Researcher: Which surface does this minibinder cover on its target, a nucleotide-binding universal stress protein of the UspA family from Bacillales?

The target sequence is: MGKHILVPIDGSKHALHALEEAAEMAKAFGEKVILLNVQYDFDTFNTRRFFSREQVEEYRKEMSEEALASAIEELRGYGVEFDVKVRVGSPKKEILSEAKEQNVRCIAMGSRGMGAVRGTVLGSVSHGVLYESPCPVMVIPECK

The starting binder, of 82 residues, is: HPPPVKIKHEFLGLYKIRIEMENAKGEVKVFYVEGDDGEEFMQNAIEVVATYLVENVDPSPEKVKIGLDALKEITKELRARE

Backbone model:
Amino acid sequence: MGKHILVPIDGSKHALHALEEAAEMAKAFGEKVILLNVQYDFDTFNTRRFFSREQVEEYRKEMSEEALASAIEELRGYGVEFDVKVRVGSPKKEILSEAKEQNVRCIAMGSRGMGAVRGTVLGSVSHGVLYESPCPVMVIPECK
Amino acid sequence: HPPPVKIKHEFLGLYKIRIEMENAKGEVKVFYVEGDDGEEFMQNAIEVVATYLVENVDPSPEKVKIGLDALKEITKELRARE
Repeated sequence: MGKHILVPIDGSKHALHALEEAAEMAKAFGEKVILLNVQYDFDTFNTRRFFSREQVEEYRKEMSEEALASAIEELRGYGVEFDVKVRVGSPKKEILSEAKEQNVRCIAMGSRGMGAVRGTVLGSVSHGVLYESPCPVMVIPECK
Repeated sequence: HPPPVKIKHEFLGLYKIRIEMENAKGEVKVFYVEGDDGEEFMQNAIEVVATYLVENVDPSPEKVKIGLDALKEITKELRARE
């Protein structure tokens, strides 16, 4: 079984920059892209008192669909096979867990916001993933 | 015609935010929320908004939508900064 390329997508433009490189790698190896969106956990005492379970679930679905829409459209344009997954929790933890569970070839992600004027600056999620990753991490700078 | 609640926010740092909420009486409360990471920060922000809504605003589809929309905007801005 071939490995896959994990691309975390949070709806930001920097996450999309990693997608083309991931698609090229997936094509080269005859593998798939796994698009992963991570939604923060909404389950607190007061959210249950104010929002119904259905409202919270609909909110998460809407958020994940918005975050993933451009990435899915781009992948269809690239013509690579891909899967879409949504997880709930902290981005770093869920990205690392998915990478391990799927035994991915690499994680392809953008650098956050760059701090662009002075070069590449890793966001807290990218930095955490790079530090703890069980597999190679490809970090794509936004300035391109 | 005024909305039953108005919610505004301003990020003060990566995991630090000022949230201003105004009820139908025009009473304004300001909350400062922070966390050590994105999950803690978002859980704290969600808790603050939900607590305010429970205590200050009668449930209705309009008020629920305003609350969820505010949290959606906070989440989107956090993701852009993260």

Modeller: Two binder helices lie across an aromatic patch formed by target Y40, F42, F50, F51 and Y59. Around it are the target's M63, polar N46, and acidic D10, E62 and E66. All structures and outcomes here are computed predictions, and real binding may differ.

Researcher: With the start as the current lead, what does E47Y/V54F/R79K do?

Modeller: In the binder's first helix, E47 hydrogen-bonds to target N46 and V54 rests on target R49 and F50. In the second, R79 touches target D10, Y40 and the V38 backbone. The design is predicted to be neutral. Each replacement keeps some contact, but the N46 bond and the R49 and D10 contacts go. New packing elsewhere may compensate.

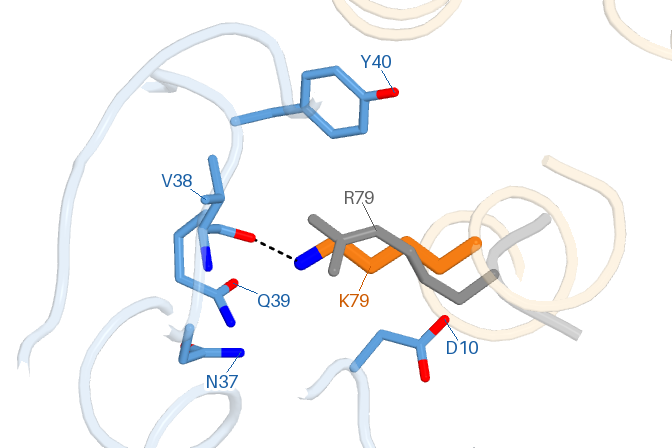
R79K near target D10, V38 and Y40, with the old side chain gray, the new one orange and target residues blue. Here and below, any dashes link polar atoms that lie close in one sampled model; a bond that most other predictions lack is treated as absent in the text.

Researcher: What about E39G/E82R?

Modeller: E39, in the first helix, lies against target S90, while terminal E82 hydrogen-bonds to target Y40 and touches V125. The modelled interaction gets weaker. Both replacements only graze the target, and binder K72 loses its salt bridge to target E66. Glycine may also loosen the helix.

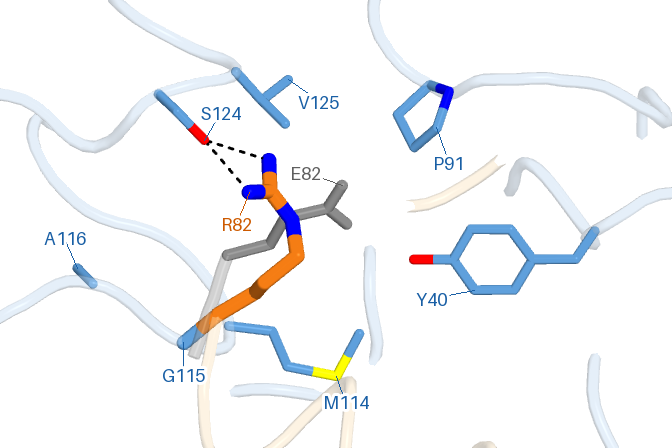
E82R beside target Y40, S124 and V125.

Researcher: How does L53M/L68K/R79Y fare?

Modeller: L53 rests on target F50, L68 sits among target F42, F51 and Y59, and R79 lies by target D10 and Y40. This design scores below the current lead. M53 keeps its partner and Y79 adds contacts, but K68 trades target F42 and F51 for a salt bridge to E62. A charge plausibly suits that aromatic cluster poorly, though the mutations are not separated.

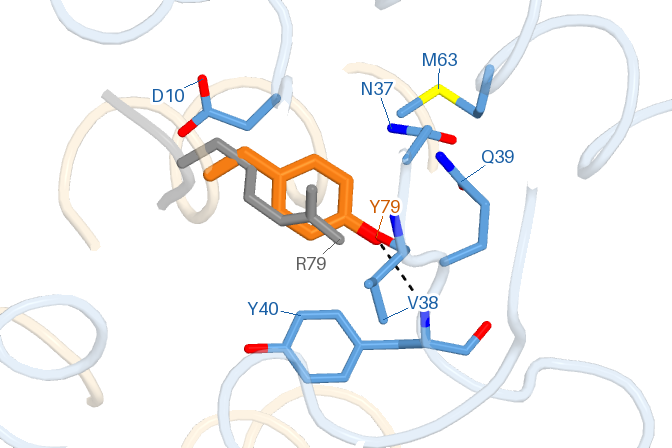
R79Y among target D10, V38, Y40 and M63.

Researcher: And G38P/E47D/T75S?

Modeller: G38 skims target Y40, E47 bonds to target N46, and T75, in the second helix, touches target M63. The combination is predicted to be deleterious. Those partners remain, although D47 packs less and binder E82 loses its contacts. The cause is unclear, but aspartate and serine are both modest helix formers.

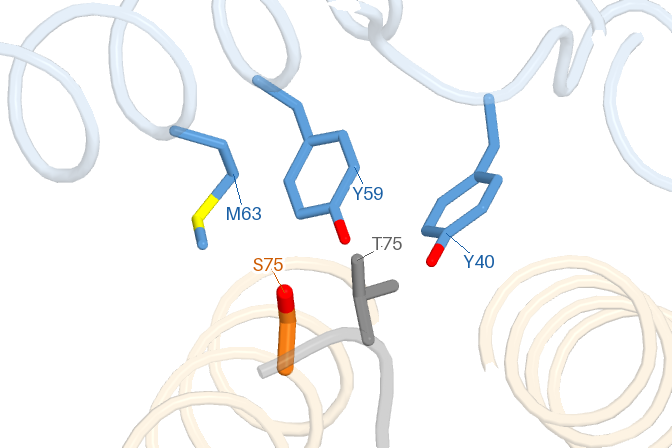
T75S with target Y40, Y59 and M63.

Researcher: What happens with M42K/L71Q?

Modeller: M42 and L71, one on each helix, lean on target Y40 and F42 respectively. The variant is expected to be a far weaker binder. It cannot be placed reliably on the target, so its contacts are unknown. Polar side chains here may disrupt both the hydrophobic interface and the binder's own core.

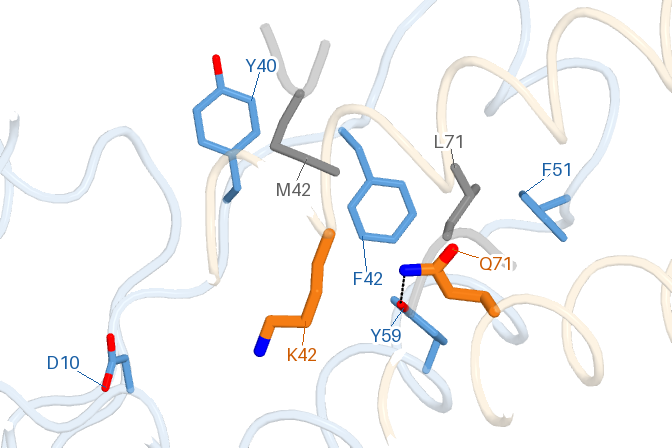
M42K and L71Q with target Y40, F42, F51 and Y59.

Researcher: What is predicted for E47D/L53P?

Modeller: E47 hydrogen-bonds to target N46, and L53 meets target F50. The modelled interaction weakens. Both new residues still touch those partners, but neither D47 nor binder T51 bonds to target N46. Proline lacks a backbone amide hydrogen and probably distorts this end of the first helix.

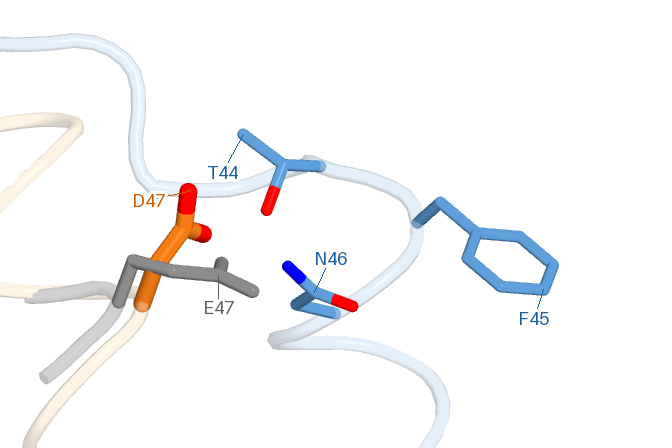
E47D next to target T44, F45 and N46.

Researcher: How about Q43N/A50Q, also in that helix?

Modeller: Q43 hardly reaches target D41, whereas A50 fits against target N46 and T47. The pair scores below the current lead. N43 stays peripheral, Q50 exchanges target T47 for F51, and binder K72 leaves target Y59. The longer side chain at position 50 may hinder a close fit.

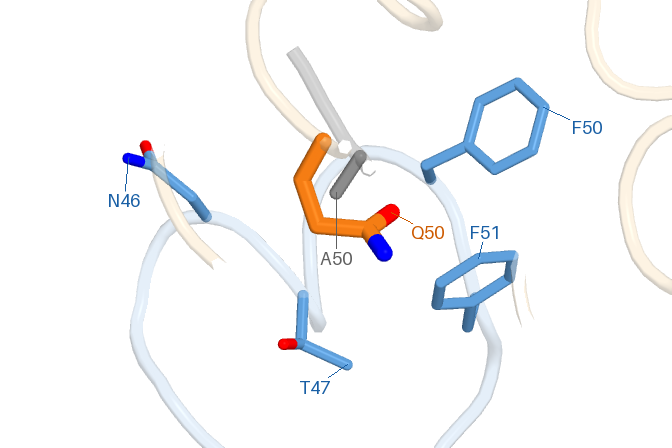
A50Q amid target N46, T47, F50 and F51.

Researcher: What does V54S/E82Q do?

Modeller: V54 contacts target R49 and F50, and E82 contacts target Y40 and V125. The design scores about level with the current lead. S54 keeps only target R49, while binder V57 takes up F50 on the target. Q82 gives up both its partners, suggesting that those terminal contacts are dispensable.

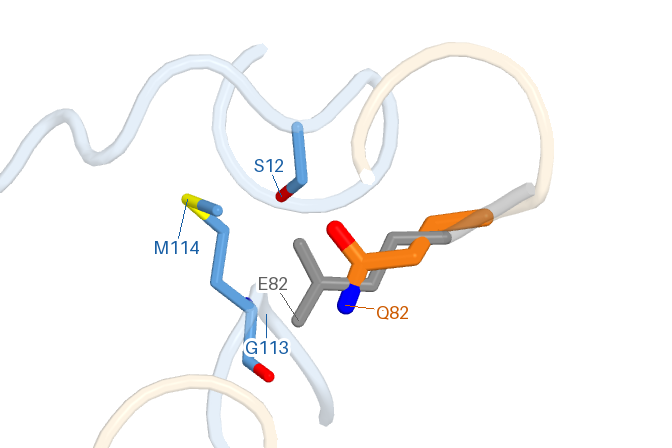
E82Q near target S12, G113 and M114, with the old binder laid onto the new pose.

Researcher: And M42V/Q43L?

Modeller: M42 lies on target Y40, with Q43 at the fringe near target D41. The modelled interaction is essentially unchanged. V42 retains target Y40 and L43 reaches target F42, which binder L71 releases. A smaller hydrophobic residue seems adequate at position 42, at least alongside L43.

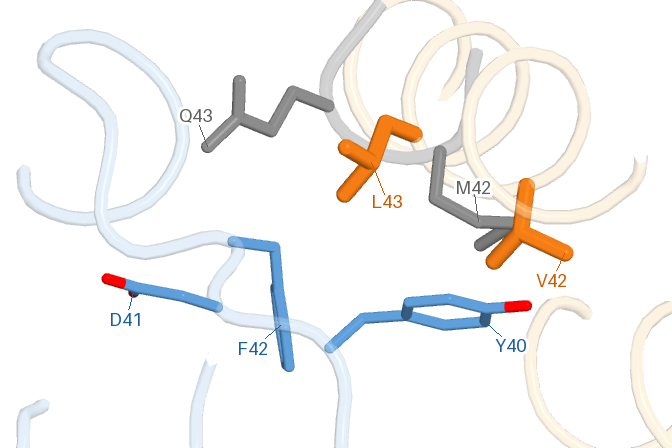
M42V and Q43L beside target Y40, D41 and F42.

Researcher: What follows from T51Y/V57M/L71G?

Modeller: T51 hydrogen-bonds to target N46, loop residue V57 brushes target F50, and L71 touches target F42. This set is predicted to be strongly deleterious, and no dependable arrangement of the complex emerges. As with L71Q, removing the leucine may undermine hydrophobic packing, but both designs carry other mutations.

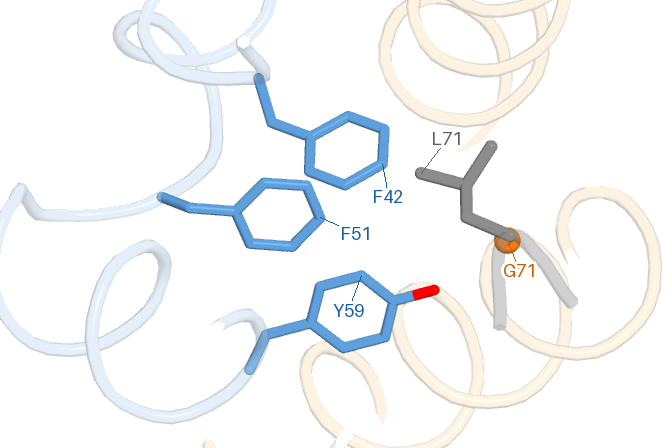
L71G with target F42, F51 and Y59.

Researcher: How does E47D/V54N/A80K compare?

Modeller: E47 bonds to target N46, V54 rests on target R49 and F50, and A80 scarcely meets target R112. The predicted effect is neutral. D47 keeps its bond, K80 remains marginal, and N54 preserves the packing while bonding to the target backbone at N46 and F50. Position 54 looks tolerant, and E47D alone probably does not explain the earlier losses.

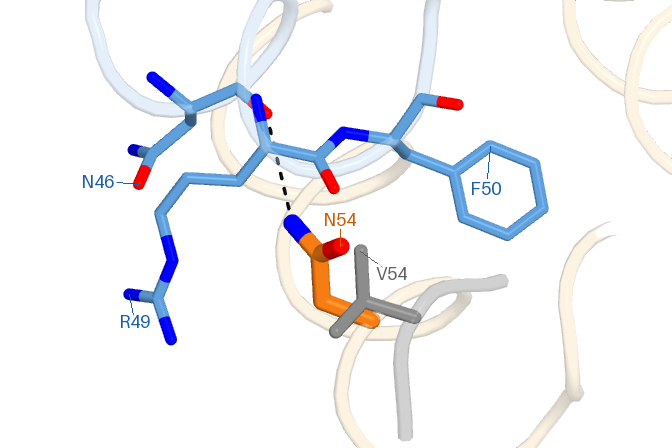
V54N against target N46, R49 and F50.

Researcher: What about E39R/A50I?

Modeller: E39 touches target S90, and A50 sits against target N46 and T47. This is expected to be a weaker binder. R39 loses its partner, and I50 shifts to target F50 and F51. That fits a preference for a small residue at 50, for glutamate at 39, or both.

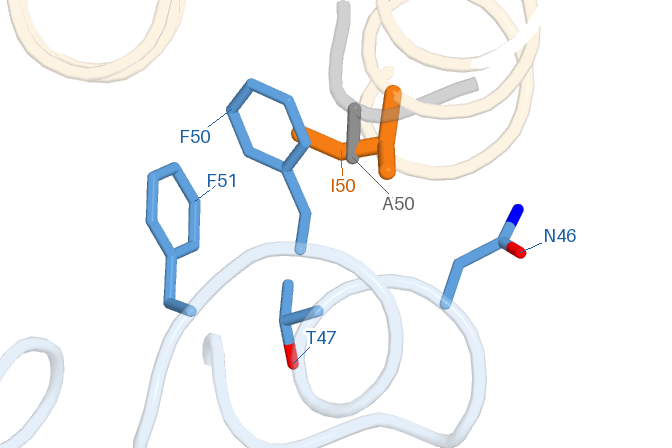
A50I among target N46, T47, F50 and F51.

Researcher: And D58E/K76R/L78V?

Modeller: Loop residue D58 has no consistent partner. In the second helix, K76 just reaches target E66 and L78 lies on target Y40. The design scores above the start and becomes the current lead. R76 forms a salt bridge with target E66, taking over from binder K72, and packs against target M63. E58 and V78 make little or no contact. Arginine's broad charged group plausibly suits this acidic edge, though its contribution is not isolated.

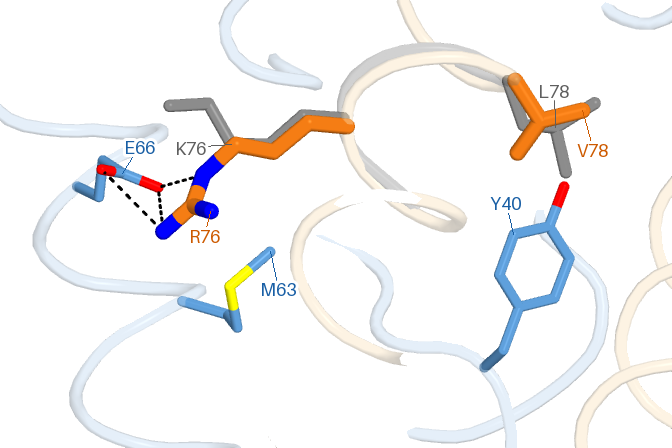
K76R and L78V with target Y40, M63 and E66.

Researcher: On that background, what does G38V/V64A do?

Modeller: G38 skims target Y40, while V64, early in the second helix, contacts target F50, F51 and Q55. The modelled interaction gets much stronger, and both mutations are carried forward. V38 remains marginal, and A64 keeps both phenylalanines. Binder L53, P61 and K63 gain contacts with target F51, Q55 and F50 respectively. Alanine may let the helix settle closer, while replacing glycine may steady the first helix. Either could account for the gain.

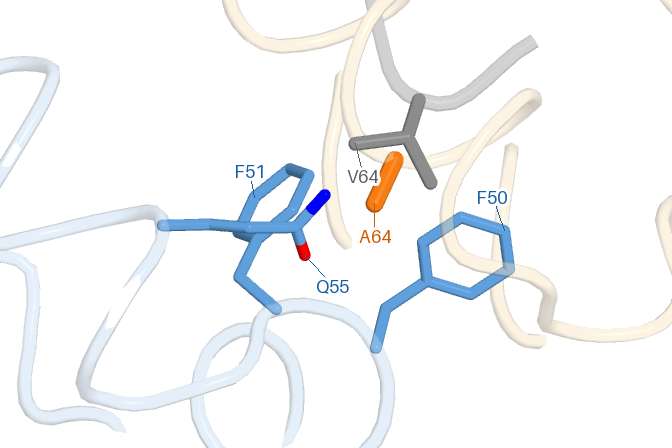
V64A facing target F50, F51 and Q55.

Researcher: How does D36Q/L53F/E58M fare?

Modeller: L53 now touches target F50 and F51. In the loops, D36 has no regular partner and E58 grazes target F50. The mutations are predicted to be deleterious. Q36 and M58 add nothing, F53 loses target F51, and binder V54 loses target F50. A rigid ring may fit here less well than leucine.

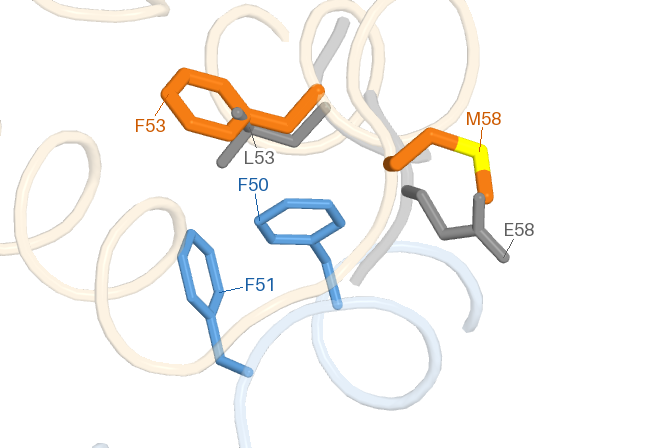
L53F and E58M near target F50 and F51.

Researcher: What is expected of Y15L/R76K?

Modeller: In the current lead, loop residue Y15 has no persistent target contact, and R76 bridges target E62 and E66. The design scores far below that lead. L15 stays out of contact, and K76 reaches only target E66. Arginine may span the two acids better, but the tyrosine could also matter to the binder's fold.

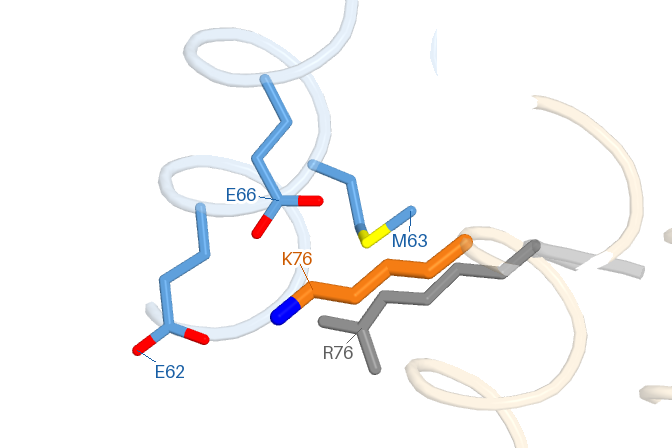
R76K beside target E62, M63 and E66.

Researcher: And Q43H/L68W?

Modeller: Q43 lightly brushes target Y40, while L68 nestles among target F42, F51, Q55 and Y59. The variant is expected to be a much weaker binder. H43 has no stable contact. W68 keeps the aromatic partners but loses target Q55, and binder E47, P61 and K63 each lose an interaction. The bulky indole may wedge the surfaces apart.

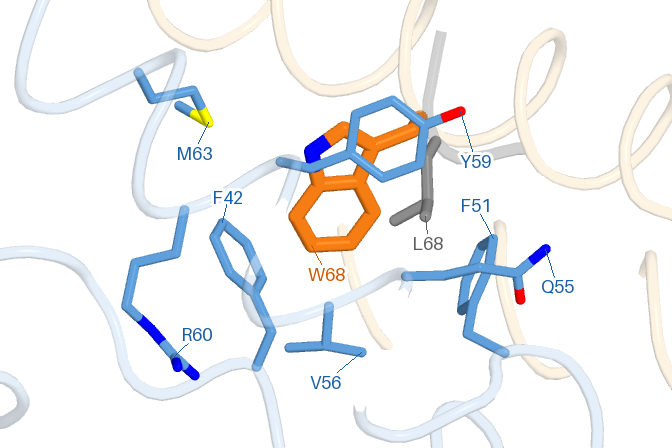
L68W among target F42, F51, Q55 and Y59.

Researcher: What happens with K65Q/T75E?

Modeller: K65 scarcely reaches target Q55, and T75 now bonds to target Y59 as well as touching M63. The pair is predicted to be beneficial and joins the current lead. Q65 hydrogen-bonds to target Q55, while E75 keeps both partners and adds target Y40. Amide pairing and glutamate's longer reach could each help.

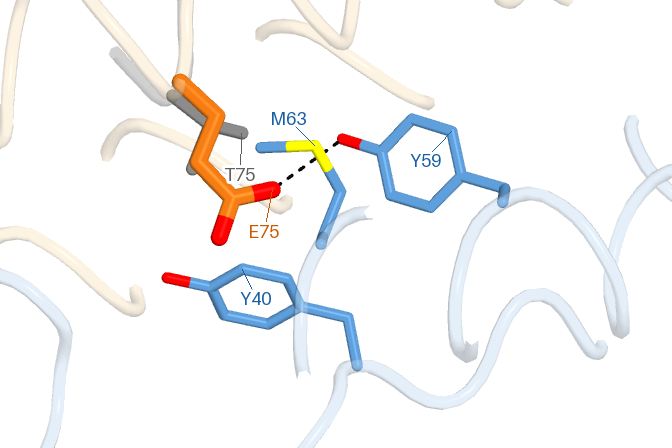
T75E with target Y40, Y59 and M63.

Researcher: How about L53I/P59L?

Modeller: L53 contacts target F50 and F51, and P59, in the loop between the helices, rests on target F50. The modelled interaction gets far weaker. Both replacements retain target F50, but binder V57 and K63 lose it, and I53 misses target F51. Isoleucine's branching or the loss of proline's rigidity may reshape the pocket around these rings.

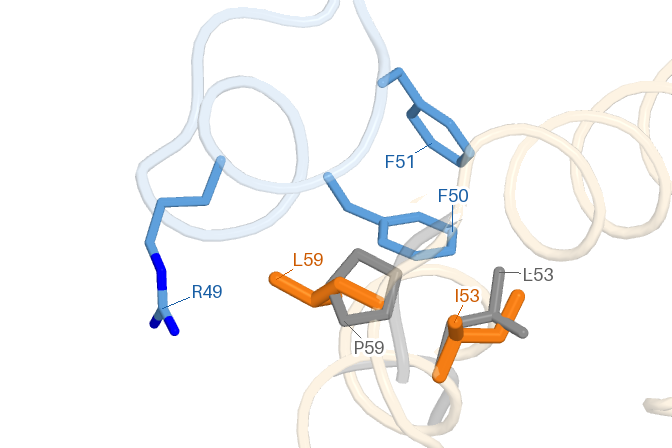
L53I and P59L near target R49, F50 and F51.

Researcher: Which design ranks best overall?

Modeller: The one carrying G38V/D58E/V64A/K65Q/T75E/K76R/L78V. It is expected to be a far stronger binder than the start, and its interface is predicted with confidence.

Its sequence is: HPPPVKIKHEFLGLYKIRIEMENAKGEVKVFYVEGDDVEEFMQNAIEVVATYLVENVEPSPEKAQIGLDALKEIEREVRARE

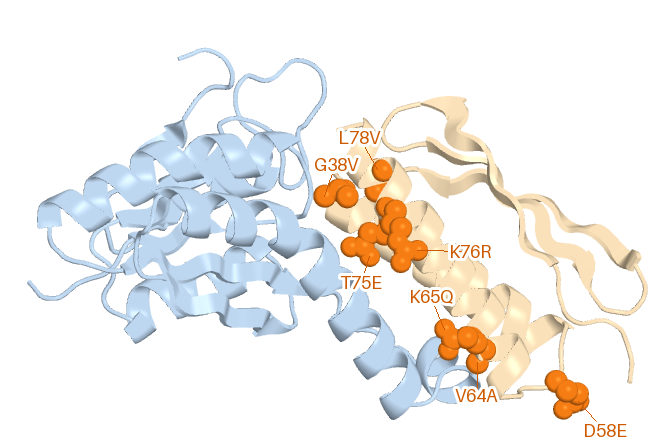
The whole final complex, with the target pale blue, the binder pale orange and side chains that differ from the start as orange spheres.

Researcher: What does this target want from a binder?

Modeller: The predictions favor a closely fitting hydrophobic face. Binder M42 and I46 cover target Y40, with I46 also on target F42. L53 and P59 meet target F50, L68 fills the aromatic cluster, and L71 lies on target Y59. Alanine is favored at binder positions 50 and 64, the latter together with valine at 38.

Around that face, they favor matched polar partners: binder E47 and T51 for target N46, Q65 for target Q55, E75 for target Y59, R76 for target E62 and E66, and R79 for target D10. Binder positions 47, 54 and 82 appear to tolerate substitution.

Because the mutations come in groups, single-position rules remain inferences. Still, the predictions argue against added bulk at 50, charge or a large ring at 68, glycine or a polar residue at 71, and replacing the binder's L53 or P59 where they enclose the target's phenylalanines.